Engineering an antibody Fv against an Hpt domain

The site on this Hpt domain-containing protein from Paracoccus sulfuroxidans sets leucines and phenylalanines among glutamates and arginines, all on helices. An antibody must cover the nonpolar surface without leaving the neighboring charges short of partners or water.

Target sequence: MIDWARIVELRDEVGEEEFSPLLELFLDEIESVIMRLPHNDADRMWRDLHFLKGCARNLGFRSLGCLCEAGERQCARNPLAGLRIADVLSCYAESKLLLMRDLSRHDLSQPQARPA

Starting Fv: VH: EVQLQESGPSLVKPSQTLSLTCSVTGDSITSSEWSWIRKFPGNKLEYMGYIDSSGGTGYHPSLKSRISITRDTSKNQHYLQLSSVTTEDTATYYCANPKKNYWGEGTLVTVSA VL: DIVLTQSPATLSVTPGDSVSLSCRASQSVYFFLHWYQQKSHESPRLLIKYIKFRSSGIPSRFSGSGSGTDFTLSINSVETEDFGMYFCQQSNDDVVTFGGGTKLEIK

Predicted complex (target, then binder):
């Protein structure tokens, strides 16, 4: 679900002061794309799934990354699989919930710096 | 503290295989992704490829026919092999984990007759 | 294959000057653009990740900006230890690429 080792790496890469703004960047970028996912255009769908895969892997959303990768490959073959969008939305929502609830349990030191 | 050190020959003849070793101390090579990067004369950098925590690899497309990155988890080492070298492969070779900002000191390899 | 073009190739300055280094991508790399410094006879050092986020321990005189295909590294009041090579790197693809570099040298 969540790769907590990767999230700790991210905090250590930029330090505690930059970690919360960087985390906010990732979440904002993911949400911006996810809210427009129902595309009629397979090329746009592929590009957005590729971007979401990149965000998820860099952030440590393991399940979302795997789901976006699978969807990216299927868009090359059959772009009409609409059910996968609902799964992407649900996977992101669950991943964000776990991240926000468990951040302090993994000693990420900035629980009160949550985004709005 | 994590340390990376490259070792191997400094001179290789054209058409031979360049073989380098990266020794990692202070972390297990199975807990992270490890990469090889080279710097050419003229200060250009090329990302050559990686080996991830599961042993999966990815290579720069220009190198994929000649490159192999492997590991020995019991020695905590990973390896670069680059076959059929030419003088254009003369460079300083680094092993690295760029995500964690860990870099070896680099080793200069000269390909010359 | 994403090509990163850095300019200028060389920038000659006096300590205390403020400078901007450019990196242009052949296609969008979104925010997956990073900056490295490499001094003579040293390994590359990560300066900035994801356009604008300084790596731990990097002085605040370094800052990054840009989006999509056009990115800038700014150094406010260059210090003598800042001379060396600067590279941008994209990680939008699984296998990354680097820019050609900008040499920052003393005037």
């Amino acid at each position: 679900m969540i790769d907590w080792a990767r999230i700790v790496e991210l905090r250590d890469e930029v330090g505690e002061e930059e970690f919360s703004p960087l985390l906010e960047l990732f979440l904002d970028e993911i949400e911006s794309v996810i809210m427009r996912l129902p595309h009629n255009d397979a090329d746009r769908m592929w590009r957005d799934l590729h971007f979401l895969k990149g965000c998820a892997r860099n952030l440590g959303f393991r399940s979302l990354g795997c789901l976006c990768e699978a969807g990216e490959r299927q868009c090359a073959r059959n772009p009409l699989a609409g059910l996968r969008i609902a799964d992407v939305l649900s996977c992101y929502a669950e991943s964000k919930l776990l991240l926000m609830r468990d951040l302090s349990r993994h000693d990420l030191s900035q629980p009160q710096a949550r985004p709005a | 503290e994590v340390q990376l050190q490259e070792s191997g020959p400094s001179l290789v003849k054209p058409s031979q295989t360049l073989s380098l070793t990266c020794s990692v101390t202070g972390d297990s090579i199975t807990s992270s992704e490890w990469s090889w990067i080279r710097k050419f004369p003229g200060n250009k950098l090329e990302y050559m490829g990686y080996i991830d925590s599961s042993g999966g690899t990815g290579y720069h497309p220009s190198l994929k026919s000649r490159i192999s990155i492997t590991r020995d988890t019991s020695k905590n080492q990973h390896y670069l092999q680059l076959s059929s070298v030419t003088t254009e492969d003369t460079a300083t070779y680094y092993c690295a984990n760029p995500k964690k900002n860990y870099w070896g000191e680099g080793t200069l390899v000269t390909v010359s007759a | 294959d994403i090509v990163l073009t850095q300019s200028p190739a060389t920038l000659s300055v006096t300590p205390g000057d403020s400078v901007s280094l450019s990196c242009r991508a052949s296609q969008s790399v979104y925010f997956f653009l990073h900056w490295y410094q490499q001094k003579s006879h040293e390994s590359p050092r990560l300066l900035i990740k994801y356009i604008k986020f300084r790596s731990s321990g990097i002085p605040s005189r370094f800052s990054g900006s840009g989006s999509g295909t056009d990115f800038t590294l700014s150094i406010n009041s260059v210090e003598t230890e800042d001379f060396g090579m600067y590279f941008c790197q994209q990680s939008n693809d699984d296998v990354v690429t680097f820019g050609g570099g900008t040499k920052l040298e003393i005037k």

All structures and binding effects here are computed estimates, untested by experiment. Numbering is sequential along each chain, and residues without a heavy-chain or light-chain label belong to the target.

1. Heavy-chain Ser32Gly (CDR-H1) replaces a serine grazing Glu9, and light-chain Asn92Leu (CDR-L3) an asparagine grazing His50. The pair is predicted to be beneficial and is kept. The glycine makes no lasting contact, while the leucine packs against His50 and Phe51 and hydrogen-bonds to His50 through the backbone. Covering these rings plausibly helps, although neither substitution is tested alone.

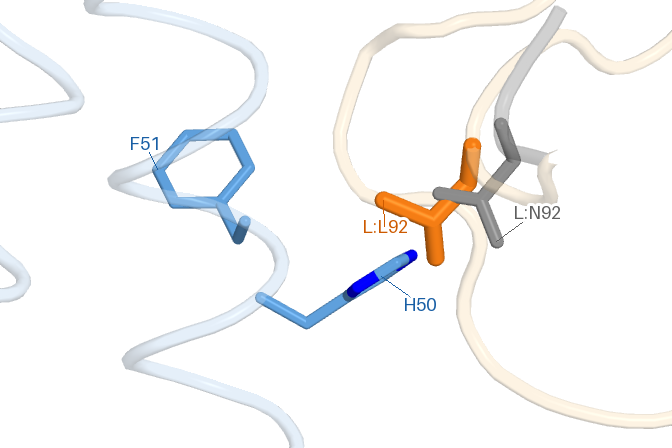
Light-chain Asn92Leu beside His50 and Phe51, with the old side chain gray, the new one orange and target residues blue. The close-ups each come from a single predicted structure, whose polar contacts are dashed; the text follows the consensus of the predictions, so the two can differ.

2. Heavy-chain Lys99Arg and Lys100Arg (CDR-H3) replace lysines that respectively brush Glu13 and pair with Glu9. In CDR-L1, light-chain Tyr30Gly removes a ring touching Asp48 and Phe51, and Phe32Leu one touching Phe51, Gly54 and Cys55. The set is predicted to stabilize the complex and is carried forward. Light-chain Leu32 additionally reaches Phe26 and Asn58, suggesting that a branched side chain fits better here. Heavy-chain Arg100 keeps the salt bridge, while heavy-chain Arg99 lies against Arg6 despite their like charges.

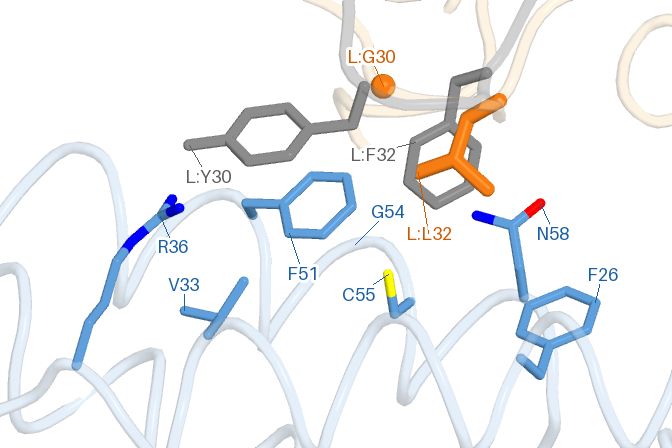
Light-chain Phe32Leu and Tyr30Gly near Phe26, Phe51, Gly54, Cys55 and Asn58.

3. Heavy-chain Arg100Lys alters the partner of Glu9. Light-chain Phe31Leu replaces a ring spanning Leu25, Phe26, Glu29, Phe51 and Cys55, and light-chain Ser55Ala (CDR-L2) removes a hydrogen bond to the Glu13 backbone. The predicted effect is neutral, so the best design so far stands. The leucine touches only Leu25 and Phe26, and the salt bridge lapses; new hydrogen bonds to Glu13 and Asn58 may compensate.

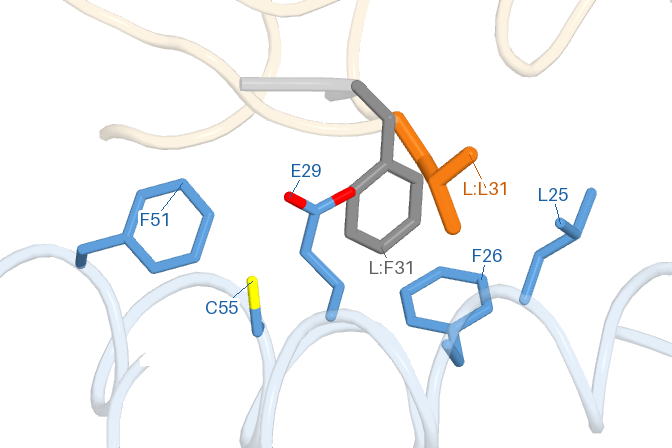
Light-chain Phe31Leu near Leu25, Phe26, Glu29, Phe51 and Cys55.

4. Heavy-chain Arg100Lys joins heavy-chain Ser54Asp, at a noncontacting CDR-H2 position. Light-chain Phe31Ile replaces the same broad-reaching ring, and light-chain Asp94Glu alters the salt-bridge partner of Arg57. Predicted binding is essentially unchanged, and nothing is retained. The isoleucine covers Leu25, Phe26 and Glu29, apparently enough of this patch. Both salt bridges disappear, so conserving a charge does not guarantee its pairing.

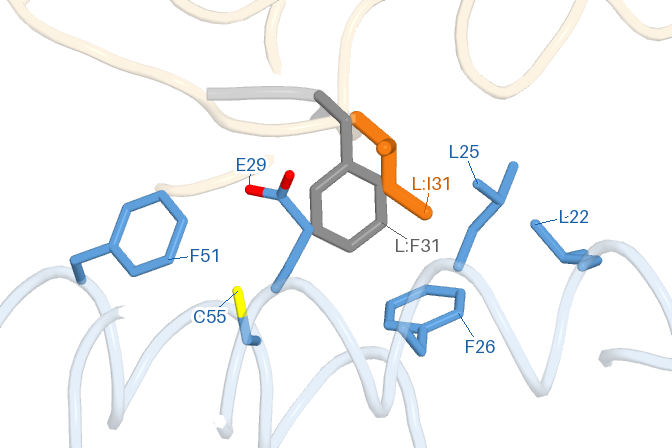
Light-chain Phe31Ile near Leu25, Phe26, Glu29 and Phe51.

5. Heavy-chain Arg100Lys, opposite Glu9, now accompanies light-chain Tyr50Phe (CDR-L2). The tyrosine hydrogen-bonds to Arg6 and Asn58 and packs against Leu10, Leu22, Phe26 and Asn58. This step is predicted to be neutral and is set aside. The phenylalanine preserves the packing and the lysine pairs with Glu9, suggesting that the hydroxyl is dispensable here.

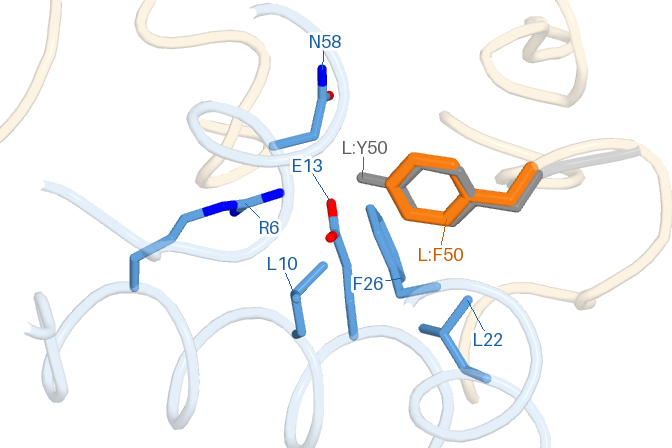
Light-chain Tyr50Phe among Arg6, Leu10, Leu22, Phe26 and Asn58.

6. Heavy-chain Gly56Ser, at another noncontacting CDR-H2 position, joins heavy-chain Arg100Lys and light-chain Phe31Ile and Asp94Glu, which face Glu9, the Phe26 patch and Arg57. The modeled complex is about as stable as the best design so far, which stays. The serine touches no target residue and the contacts mirror step 4, so the choice between these CDR-H2 substitutions seems immaterial.

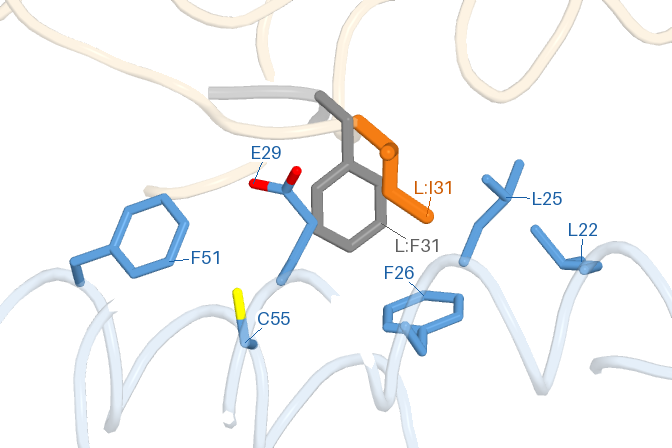
Light-chain Phe31Ile beside Leu22, Leu25, Phe26 and Glu29.

7. Light-chain Phe31Pro and Asp94Asn alter the contacts with the Phe26 patch and Arg57, while light-chain Phe53Leu replaces a ring lying across Val14, Glu18, Pro21, Leu22 and Leu25. Together they are predicted to be neutral and are not adopted. The proline retains Leu25 and Phe26, the leucine retains Val14 and Glu18, and the asparagine hydrogen-bonds to Arg57. New hydrogen bonds to Glu13 may offset the reduced packing.

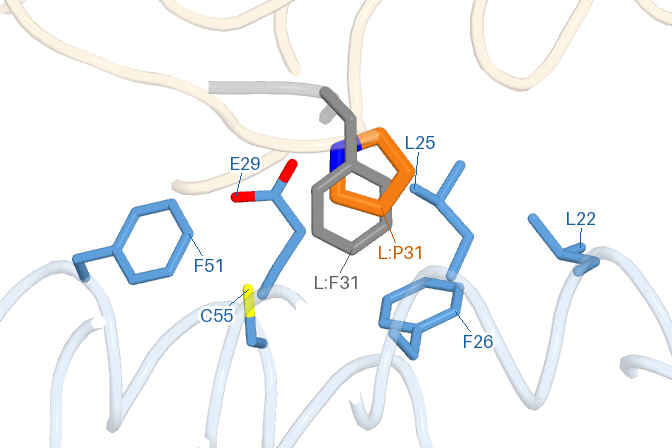
Light-chain Phe31Pro near Leu25, Phe26, Glu29 and Phe51.

8. Light-chain Phe31Leu and Ser55Ala recur, facing the Phe26 patch and Glu13. With them come light-chain Leu32Phe, where leucine covers Phe26, Phe51, Gly54, Cys55 and Asn58, and noncontacting light-chain Val96Pro. The combination is predicted to be deleterious and is rejected. The restored ring misses Phe51 and Gly54. Since step 3 tolerates the recurring pair, this ring or the proline's constraint on CDR-L3 is the likelier cause.

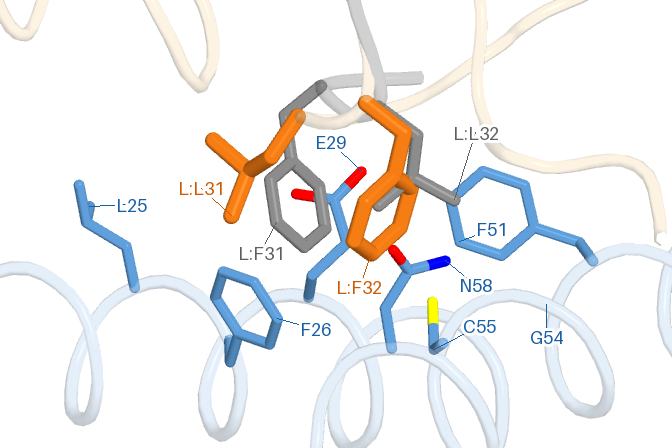
Light-chain Leu32Phe and Phe31Leu near Phe26, Phe51, Gly54, Cys55 and Asn58.

9. Light-chain Leu32Val shortens that same leucine, alongside light-chain Phe31Ile and Ser55Ala and heavy-chain Arg100Lys, at positions touching the Phe26 patch, Glu13 and Glu9. No appreciable change is predicted, and the set is dropped. The valine reaches only Phe26 and Asn58, yet appears tolerated. The lysine leaves Glu9, but heavy-chain Arg99 takes over the salt bridge, perhaps cushioning the loss.

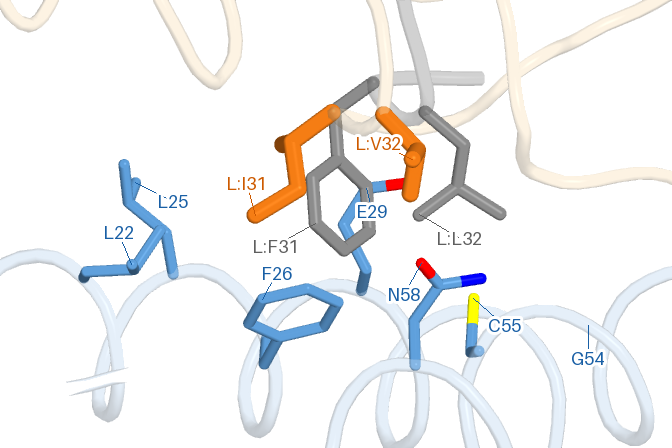
Light-chain Phe31Ile and Leu32Val near Leu25, Phe26, Cys55 and Asn58.

10. Light-chain Leu32Phe and Tyr50Phe change residues bordering Phe26 and Asn58, and light-chain Leu92Tyr replaces the leucine on His50 and Phe51. These are predicted to destabilize the complex severely and are discarded. In that order, the new rings lose Phe26, Leu10 and Phe51. Light-chain Tyr50Phe is tolerated in step 5, so bulk at light-chain positions 32 and 92 is the stronger suspect.

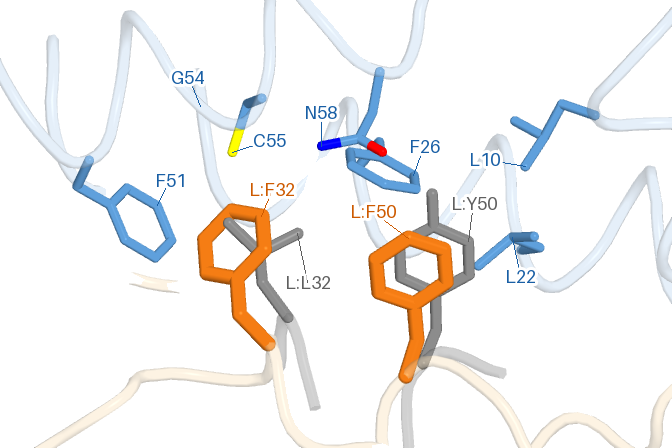
Light-chain Tyr50Phe and Leu32Phe near Leu10, Leu22, Phe26, Phe51 and Asn58.

11. Heavy-chain Gly32Ala and light-chain Arg54Pro affect residues that only graze the target, the former at Glu9 and the latter at Glu13 and Val14. Light-chain Asp93His replaces a hydrogen-bond partner of His50. The predicted effect is deleterious, so none is kept. The histidine maintains that bond, but the antibody shifts and heavy-chain Arg100 loses its salt bridge. The proline may distort CDR-L2, though its role is not isolated.

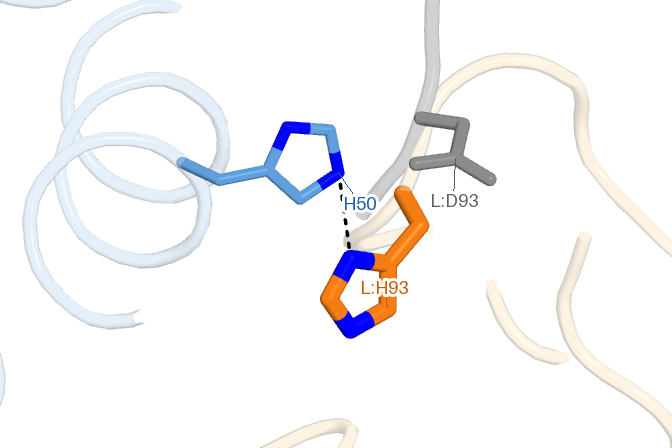
Light-chain Asp93His beside His50.

12. Heavy-chain Gly56Ser and Pro98Leu, both at noncontacting positions, accompany light-chain Phe31Ile on the Phe26 patch. This combination is predicted to be beneficial and becomes the best design so far. The isoleucine again covers Leu25, Phe26 and Glu29, heavy-chain Arg99 gains packing against Glu9, and light-chain Tyr50 trades Asn58 for Glu13. Neither new heavy-chain residue touches the target, and the contacts do not clearly explain the gain. Removing proline may relax CDR-H3, but unlike the earlier isoleucine variants, this one also keeps heavy-chain Arg100.

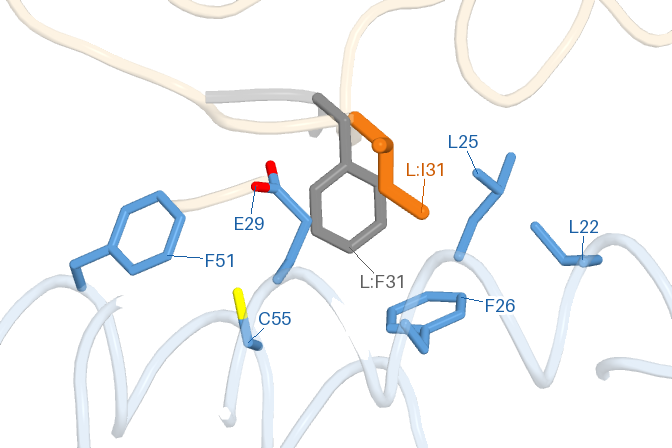
Light-chain Phe31Ile against Leu25, Phe26 and Glu29.

13. Heavy-chain Arg99Asp and Arg100His replace the arginines touching Arg6 and Glu9. Light-chain Gly30Phe adds a ring where glycine skims Glu29 and Phe51, and light-chain Asp94Tyr removes the charge paired with Arg57. Destabilization is predicted, and the set is rejected. The aspartate pairs with Arg6 but approaches Glu9 and Glu13, and the former salt bridges are gone. The phenylalanine packs broadly while its neighbors lose contacts, so both repulsion and crowding may contribute.

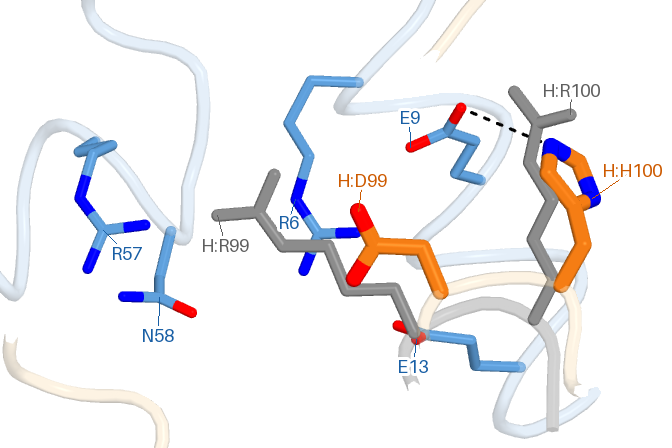
Heavy-chain Arg99Asp and Arg100His near Arg6, Glu9 and Glu13.

14. Light-chain Tyr50Ile removes the ring that packs against Leu10, Glu13, Val14, Leu22 and Phe26 and hydrogen-bonds to Arg6 and Glu13. Light-chain Lys52Gln replaces a lysine skimming Leu25. The pair is predicted to be strongly deleterious and is abandoned. The antibody docks differently, with the isoleucine on Glu31, Ile34 and Met35 and the glutamine on Leu97. The ring probably anchors the original arrangement, although the lysine could also matter.

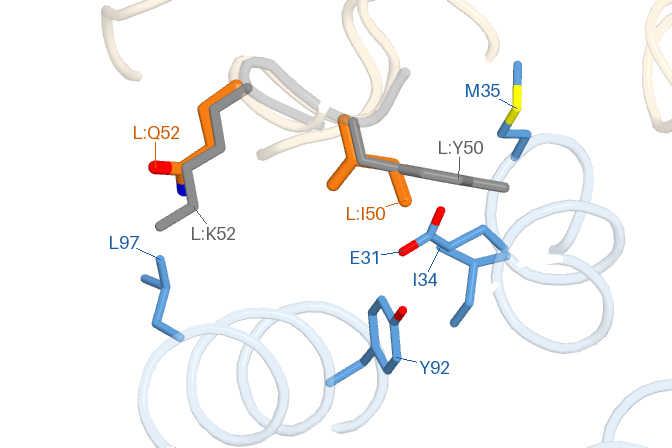
Light-chain Tyr50Ile and Lys52Gln near Glu31, Ile34, Met35 and Leu97, with the old binder overlaid on the new pose.

15. Light-chain Tyr50Trp enlarges that ring. It comes with light-chain Val29Phe, Ile31Phe and Ser91Thr, whose original residues respectively graze Phe51, cover the Phe26 patch and hydrogen-bond to Asn58. The set is predicted to destabilize the complex and is not kept. The tryptophan loses the tyrosine's hydrogen bonds, and the threonine retains only the backbone bond. Light-chain Phe31 regains Phe51 and Cys55, but light-chain Leu32 loses Phe26 and Cys55, suggesting crowding.

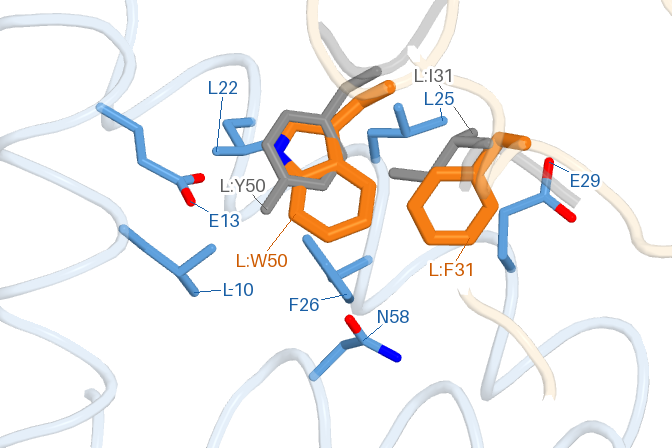
Light-chain Tyr50Trp and Ile31Phe near Leu10, Leu22, Leu25, Phe26 and Asn58.

The best design overall comes from step 12 and carries the substitutions of steps 1, 2 and 12. It is predicted to bind far better than the starting Fv, with a confidently modeled interface.

Final Fv: VH: EVQLQESGPSLVKPSQTLSLTCSVTGDSITSGEWSWIRKFPGNKLEYMGYIDSSGSTGYHPSLKSRISITRDTSKNQHYLQLSSVTTEDTATYYCANLRRNYWGEGTLVTVSA VL: DIVLTQSPATLSVTPGDSVSLSCRASQSVGILLHWYQQKSHESPRLLIKYIKFRSSGIPSRFSGSGSGTDFTLSINSVETEDFGMYFCQQSLDDVVTFGGGTKLEIK

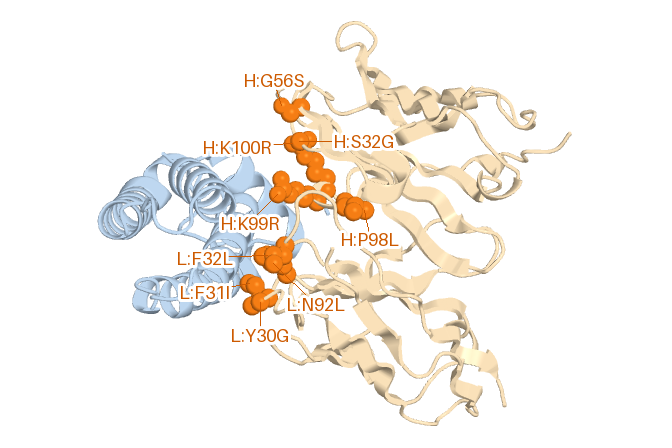
The final complex, with the target pale blue, the antibody pale orange and side chains that differ from the start as orange spheres.

The predictions favor a mainly light-chain interface, with tyrosine or phenylalanine at light-chain position 50 against Leu10, Leu22 and Phe26. Branched aliphatic residues at light-chain positions 31, 32 and 92 suit the surface from Leu25 and Phe26 to Phe51 and Cys55, while light-chain Phe53 covers Val14 and Pro21. Around this core, the favored design places heavy-chain Arg99 and Arg100 at Glu9, light-chain Lys49 at Glu13, light-chain Ser91 at Asn58, light-chain Asp93 at His50 and light-chain Asp94 at Arg57, although individual salt bridges appear dispensable. Because substitutions come in groups, the warnings are provisional: avoid restoring or adding rings at light-chain positions 30, 32 and 92, putting isoleucine or tryptophan at light-chain position 50, or stripping the positive charge from CDR-H3.